# Reviewing a minibinder against an FlgD/Vpr Ig-like domain

Target, from an FCB group protein containing an FlgD/Vpr Ig-like domain: MQIEEGLSITEKSGTRIGEFVLHQNYPNPFNPETVIEYQLPRAADVEISIFNLQGQKMTTLVQEYRSAGSHKIIWDGTDKYSQQVASGVYLYQLKIGKFMQVKKMMLLR

Starting binder, 90 residues: MSFNFNFDDNDFSKALLALMDFIEALEQGKVNFSDKEMEEIYDSFKRFYERIKRKKPDKYSKDQLSFFEALLEMFREQRDEYKKRRKEKQ

Structure prediction before any mutation:
Amino acid sequence: MQIEEGLSITEKSGTRIGEFVLHQNYPNPFNPETVIEYQLPRAADVEISIFNLQGQKMTTLVQEYRSAGSHKIIWDGTDKYSQQVASGVYLYQLKIGKFMQVKKMMLLR
Amino acid sequence: MSFNFNFDDNDFSKALLALMDFIEALEQGKVNFSDKEMEEIYDSFKRFYERIKRKKPDKYSKDQLSFFEALLEMFREQRDEYKKRRKEKQ
């Protein structure tokens, strides 16, 4: 399964998608779960992380290789120690190499 | 909000939230900023970033500063995209 590490097939499949996309979470505001959707035009190493307004990383939801296409992940309002975070504004970041996009979400317990 | 604003060195969260609000506004087309206004907004956040990086090196981690810098770049990209869309409609 390593023959196509050059990802040429994935890139051809991903041309229909066009670009990396990070969608607005839903529901927003949320309590305590929200869905984060994103789109990949080609397979890539994806990081999705949650930050507070101090710019501190609360947790990483995704850090792995993902195929081209649409993806969903759920955040349950907990940090990396599985402790509930407080109500407030949080940021979620899609990072793929040098590509980065960030969006704002509101947790209302 | 004033476009020539200055954040206190300890107001990182206020600055970060404000910057995200401006990025969102550009993405969604909620507010029409002139080129000069967009430059003033960027310069205000850039000045804050450069000041805290210089004067508060032990208060904010490299990861926090790097995150803020990434948001500044994101604002610039949205500004450039907004200018491009405006010219295409003329």

The target site combines a strand surface (Phe51, Val89, Leu91, Gln93 and Met100 through Lys104) with a loop from Leu53 to Gln56. The binder meets it with helices 1 and 3, laying nonpolar side chains on the strands and loop, and acidic ones beside the target's lysines. All structures and binding effects here are computed predictions, not measurements.

Each step edits the parent sequence, meaning the best design so far, and is compared with it.

## 1. M20R + M74Q

Binder Met20 rests on target Leu91, Val102 and Lys103, and binder Met74 on target Met100, Gln101 and Val102. Our model suggests that M20R + M74Q severely hinders recognition of the target. No reliable pose emerges. Both edits put polar groups against a largely nonpolar surface, where shedding water is probably too costly.

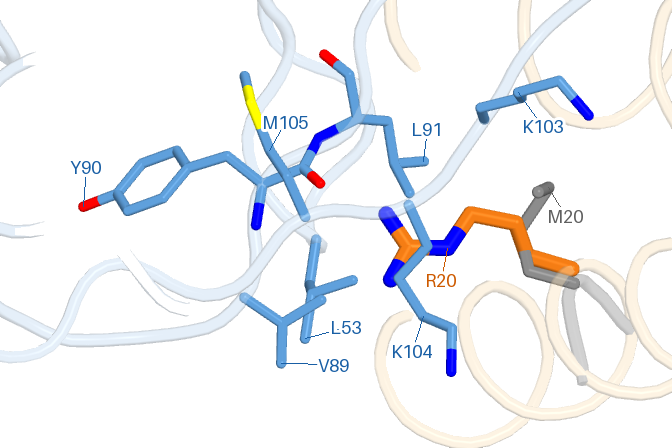
M20R overlaid on the parent's pose near target Leu91, Lys103 and Lys104, with the old side chain gray, the new one orange and target residues blue. Each close-up shows one of several predicted models, with close polar atoms joined by dashes; the text goes by what most predictions agree on, which may be fewer bonds.

## 2. F12L + Q64N

Binder Phe12 lies against target Gln54, while binder Gln64 hydrogen-bonds to the Gln54 backbone and touches target Gln56. With F12L + Q64N, predicted affinity falls sharply. The model cannot place the binder with confidence. Both replacements are smaller, and asparagine, though it keeps the amide, may not reach the loop backbone.

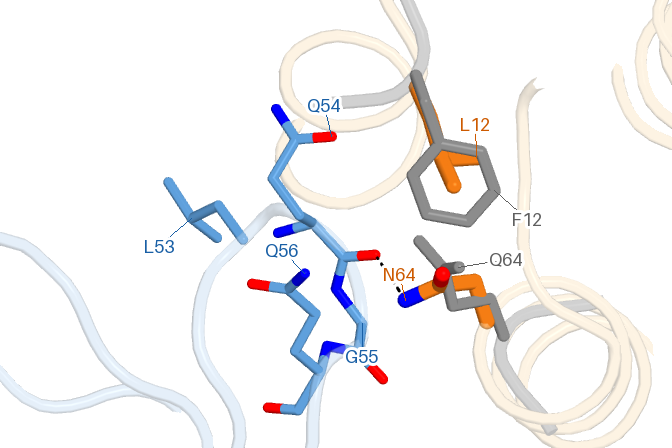
Q64N and F12L beside target Leu53, Gln54, Gly55 and Gln56.

## 3. E27Y + F67R

Binder Glu27 forms a salt bridge with target Lys103, and binder Phe67 covers target Phe51, Gly55, Leu91 and Val102. Relative to the parent sequence, E27Y + F67R makes the modelled interaction much weaker. The binding geometry is left uncertain. Removing a charge pair and pushing arginine into a hydrophobic patch could each be responsible.

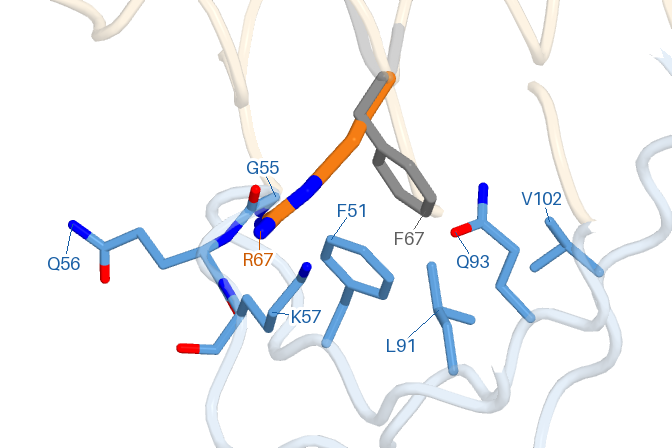
F67R overlaid on the parent's pose near target Phe51, Gly55, Leu91 and Val102.

## 4. M20V + F67T

Binder Met20 and Phe67 both contact target Leu91 and Val102, from different helices. The computed result for M20V + F67T is far weaker binding, with no dependable pose. Valine and threonine are short and branch close to the backbone, so they probably leave the centre unfilled and suit a helix less well.

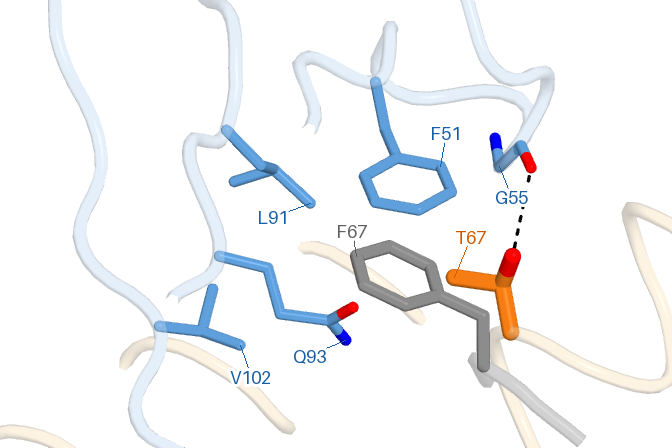
F67T facing target Phe51, Leu91 and Val102.

## 5. D63E + M74L

Binder Asp63 has no steady contact with the target, whereas binder Met74 lies along target Met100 to Val102. Our model suggests that D63E + M74L enhances recognition of the target, and this variant becomes the parent sequence.

Glu63 just grazes target Gly55 and Lys57. Leu74 keeps Met100 and Val102 but gives up Gln101. Leucine may offer similar nonpolar cover with less flexibility to lose, and glutamate favors helices more than aspartate does. Neither edit can be credited alone.

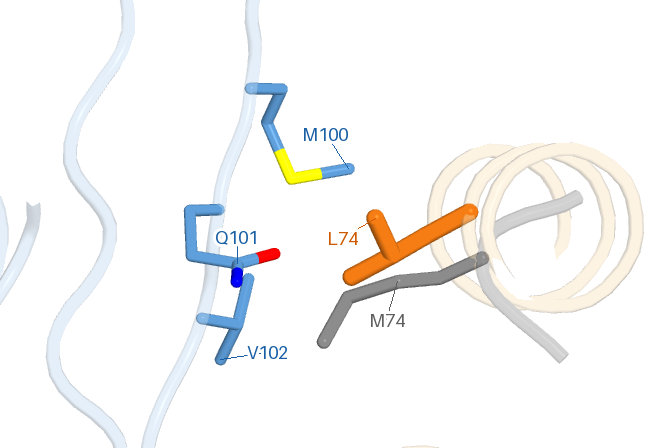
M74L beside target Met100, Gln101 and Val102.

## 6. D21Y + E24W

Binder Asp21 and Glu24 each form a salt bridge with target Lys104. With D21Y + E24W, the expected affinity drops steeply, and the model settles on no convincing complex. Aromatic rings can lie against a lysine, but here they seem a poor substitute for its acidic partners.

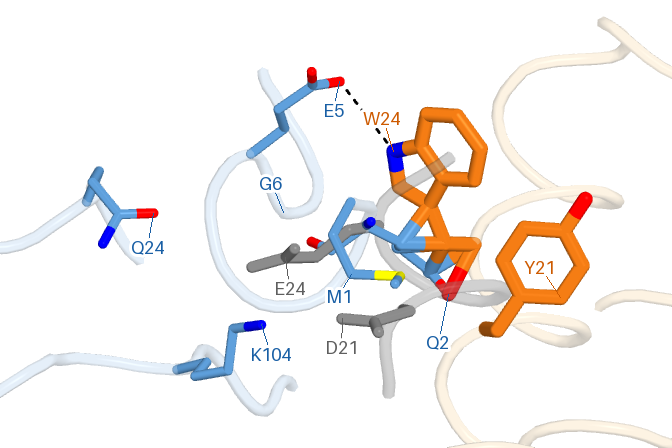
E24W and D21Y with target Lys104, Met1, Gln2 and Glu5.

## 7. F67H + E81Y

In the current parent, binder Phe67 sits on target Phe51, Gly55 and Leu91, and binder Glu81 makes no lasting contact. F67H + E81Y makes the predicted interaction much weaker.

His67 keeps Phe51 and hydrogen-bonds to target Gln93, but leaves Gly55 and Leu91. Tyr81 stays clear of the target. Binder Gln64 and Ala70 gain packing, while Leu74 loses target Val102. The new hydrogen bond apparently cannot repay the lost nonpolar cover.

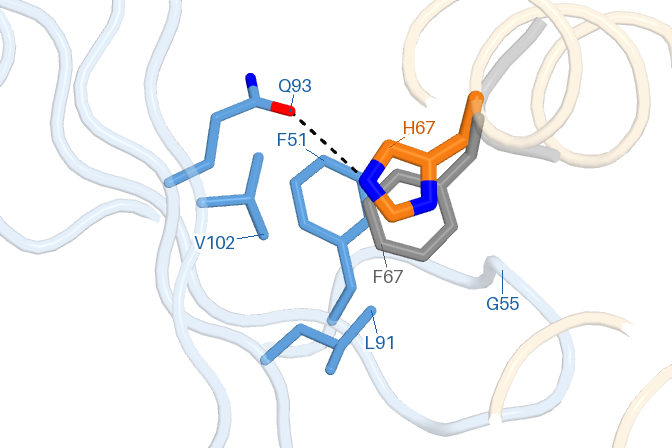
F67H among target Phe51, Leu91 and Gln93.

## 8. E63P + A70I

Binder Glu63 brushes target Gly55 and Lys57, and binder Ala70 only just reaches target Met100. For E63P + A70I, the computation gives weaker binding.

Pro63 skims Gly55. Ile70 now presses on Met100, but binder Leu74 loses that contact, so the packing may simply change hands. Proline may also strain helix 3, offsetting added contacts from binder Leu17 and Gln64.

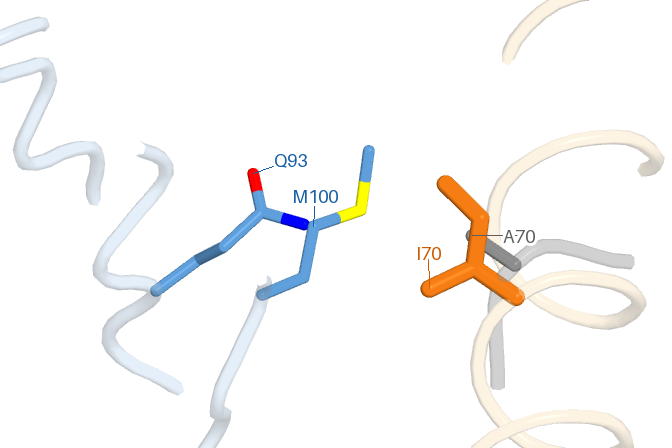
A70I near target Gln93 and Met100.

## 9. L17I + D21P

Binder Leu17 touches target Leu53, and binder Asp21 pairs with target Lys104. Our model suggests that L17I + D21P greatly hinders recognition.

Ile17 keeps Leu53, but Pro21 has no steady partner. Binder Ser13 loses its hold on the target loop, and binder Leu16 leaves target Leu91. Proline probably distorts helix 1 besides removing a salt bridge, which would explain losses a turn or two away.

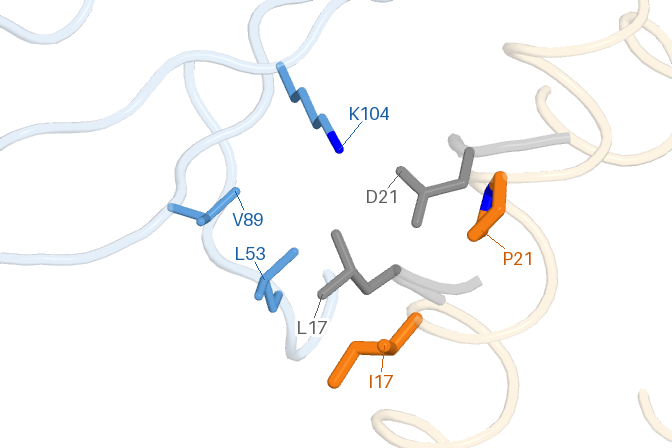
L17I and D21P with target Leu53, Val89 and Lys104.

## 10. E27D + L74R

Binder Glu27 bridges to target Lys103, and binder Leu74 covers target Met100 and Val102. With E27D + L74R, modelled affinity falls a long way.

Asp27 loses the bridge and merely brushes target Gln101, while Arg74 retains only Met100. The bridge from binder Glu24 to target Lys104 also disappears. Position 27 seems to need reach as well as charge, and arginine probably suits the nonpolar patch no better than glutamine did.

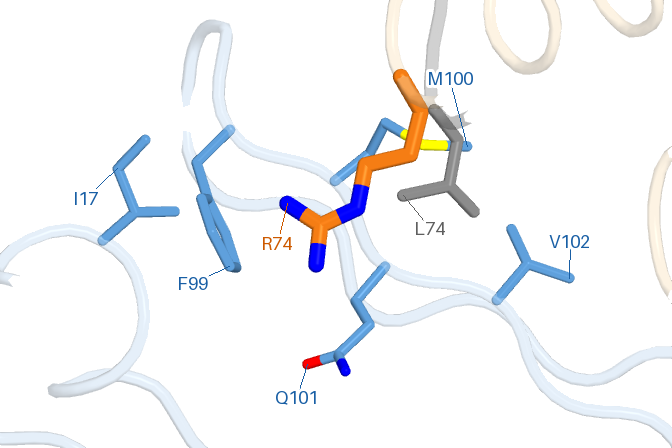
L74R near target Met100, Gln101 and Val102.

## 11. F12L + F67M

Binder Phe12 leans on target Gln54, and binder Phe67 on target Phe51, Gly55 and Leu91. Relative to the parent sequence, F12L + F67M weakens the predicted interaction.

Leu12 makes only glancing contact with target Leu53 and Gln54. Met67 keeps Phe51 and Gly55 but misses Leu91. The loss is milder than in variants with a polar residue at 67, suggesting that methionine preserves some useful hydrophobic contact without matching the ring's breadth.

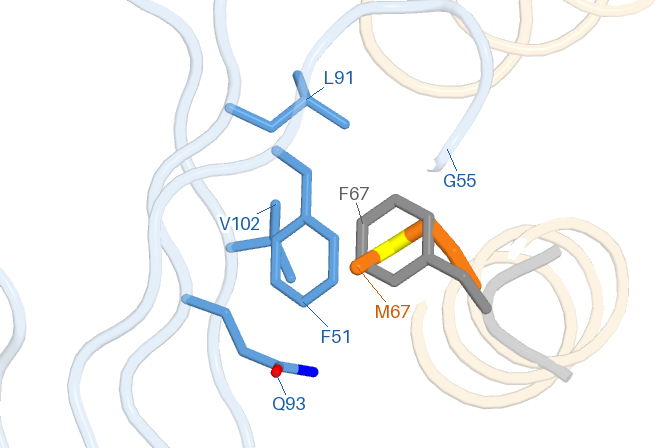
F67M facing target Phe51, Gly55 and Leu91.

## 12. E27K + E63I

Binder Glu27 pairs with target Lys103, while binder Glu63 lightly touches target Gly55 and Lys57. Computed binding for E27K + E63I is far weaker, and no trustworthy pose results. Lys27 would face a like charge, a plausible cause, although Ile63 also removes an acid near Lys57.

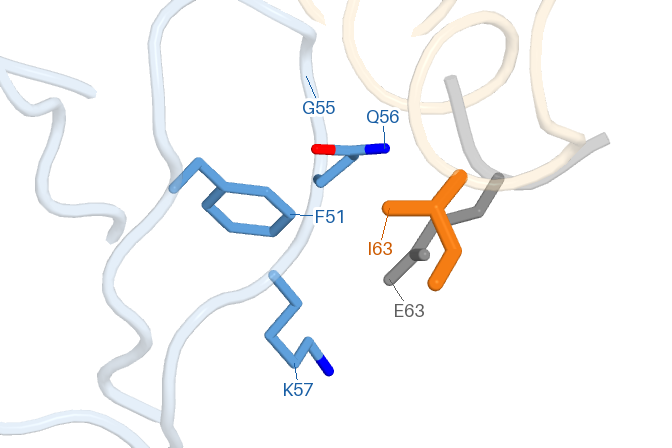
E63I overlaid on the parent's pose near target Gly55, Gln56 and Lys57.

## 13. L16F + E27N

Binder Leu16 spans target Leu53 and Leu91, and binder Glu27 holds target Lys103. Our model suggests that L16F + E27N strongly impairs recognition.

The pose shifts. Phe16 leaves Leu91 and lies along target Leu53, Gln54 and Gly55, while Asn27 only skims target Leu7. Binder Ser13 loses its hydrogen bond, and Phe67 and Leu74 lose some packing. The rigid ring may be too bulky here, but the missing salt bridge could also explain the result.

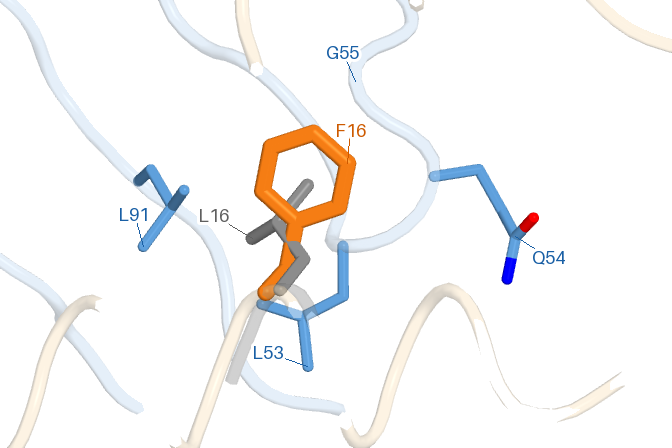
L16F among target Leu53, Gln54, Gly55 and Leu91.

## 14. S13F + E27N

Binder Ser13 touches target Leu53 and hydrogen-bonds to target Gln54, and binder Glu27 again starts paired with target Lys103. With S13F + E27N, predicted affinity plunges, and the binder's placement is unresolved. Phenylalanine cannot make serine's hydrogen bond and may crowd the loop, while neutral asparagine cannot form a salt bridge.

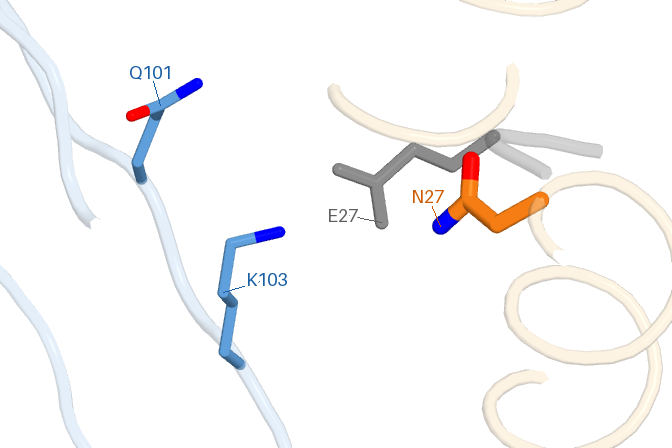
E27N near target Gln101 and Lys103.

## 15. S13E + E27H

These edits replace the same binder residues, Ser13 at target Leu53 and Gln54, and Glu27 at target Lys103. Against the parent sequence, S13E + E27H makes the modelled interaction much weaker.

Glu13 keeps Leu53 but drops the hydrogen bond, and His27 scarcely reaches target Leu7. Binder Glu63 gains packing on target Lys57, while Leu74 loses target Val102. Giving up polar links at both ends of helix 1's contact surface likely loosens the fit.

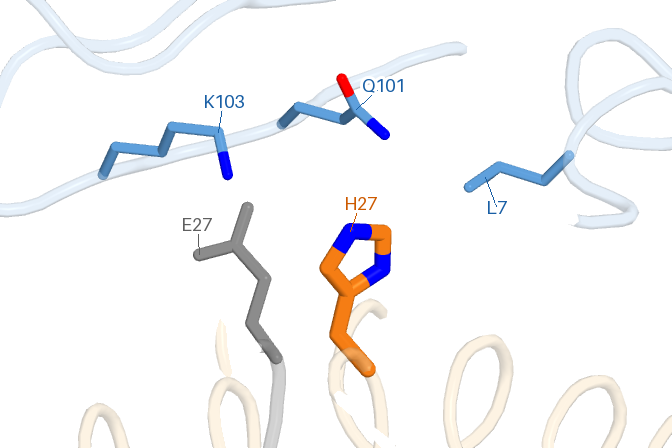
E27H with target Leu7, Gln101 and Lys103.

## 16. L16M + E37D

Binder Leu16 contacts target Leu53 and Leu91, and binder Glu37, on helix 2, has no steady target partner. The computed result for L16M + E37D is tighter binding, and this variant becomes the parent sequence.

Met16 touches the same leucines, and Asp37 stays off the interface, so the contacts do not explain the gain. Flexible methionine may fit this space more comfortably than leucine or phenylalanine, but its effect is not isolated.

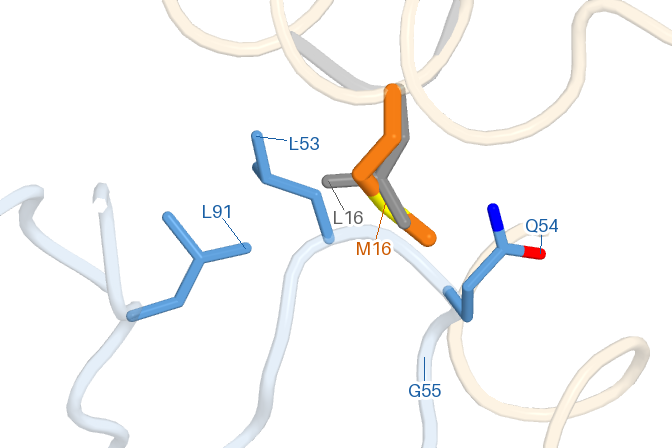
L16M beside target Leu53 and Leu91.

## 17. L17I + D21K

Binder Leu17 rests on target Leu53, and binder Asp21 bridges to target Lys104. Our model suggests that L17I + D21K badly hinders recognition, leaving no credible pose. Lys21 probably turns attraction into repulsion. Isoleucine may contribute, since it is never tested with Asp21 intact.

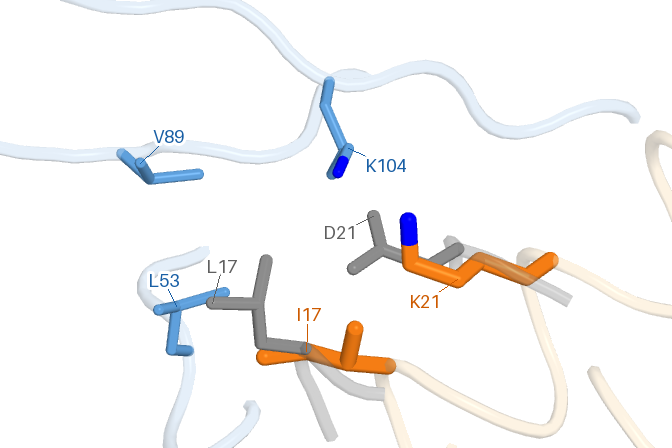
L17I and D21K near target Leu53, Val89 and Lys104.

## The resulting design

The best design comes from step 16 and carries L16M + E37D + D63E + M74L. It has a confidently modelled interface and is predicted to bind better than the start.

Final binder: MSFNFNFDDNDFSKAMLALMDFIEALEQGKVNFSDKDMEEIYDSFKRFYERIKRKKPDKYSKEQLSFFEALLELFREQRDEYKKRRKEKQ

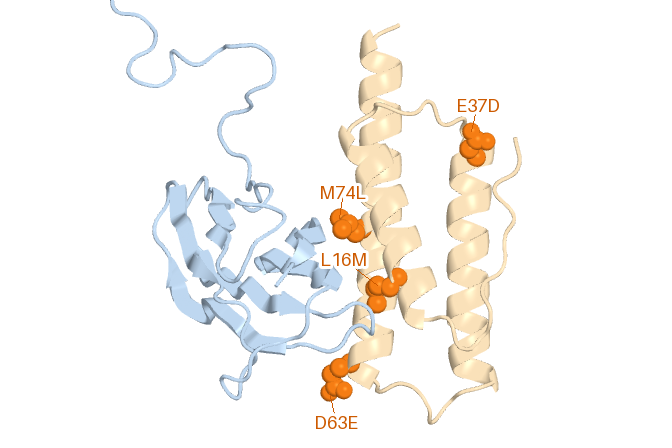
The whole final complex, with the target pale blue, the binder pale orange and side chains that differ from the start as orange spheres.

## What this target wants

The predictions favor a nonpolar centre over target Phe51, Leu53, Leu91, Met100 and Val102. On the binder, that means phenylalanine at 67, methionine at 16 and 20, and leucine at 17, 71 and 74, although 71 is never varied. At the target loop, they favor keeping binder Phe12 for packing, and small Ser13 and longer Gln64 for hydrogen bonds to Gln54.

They also favor acids facing the target's lysines: binder Asp21 and Glu24 for Lys104, and Glu27 for Lys103. Every variant that replaces Glu27, even with aspartate, has much weaker predicted binding.

Because edits come in pairs, these individual preferences remain inferences. The modelled results argue against polar or short side chains in the centre, prolines in the contact helices, large rings at binder positions 13 and 16, and neutral or positive replacements for the acids opposite Lys103 and Lys104.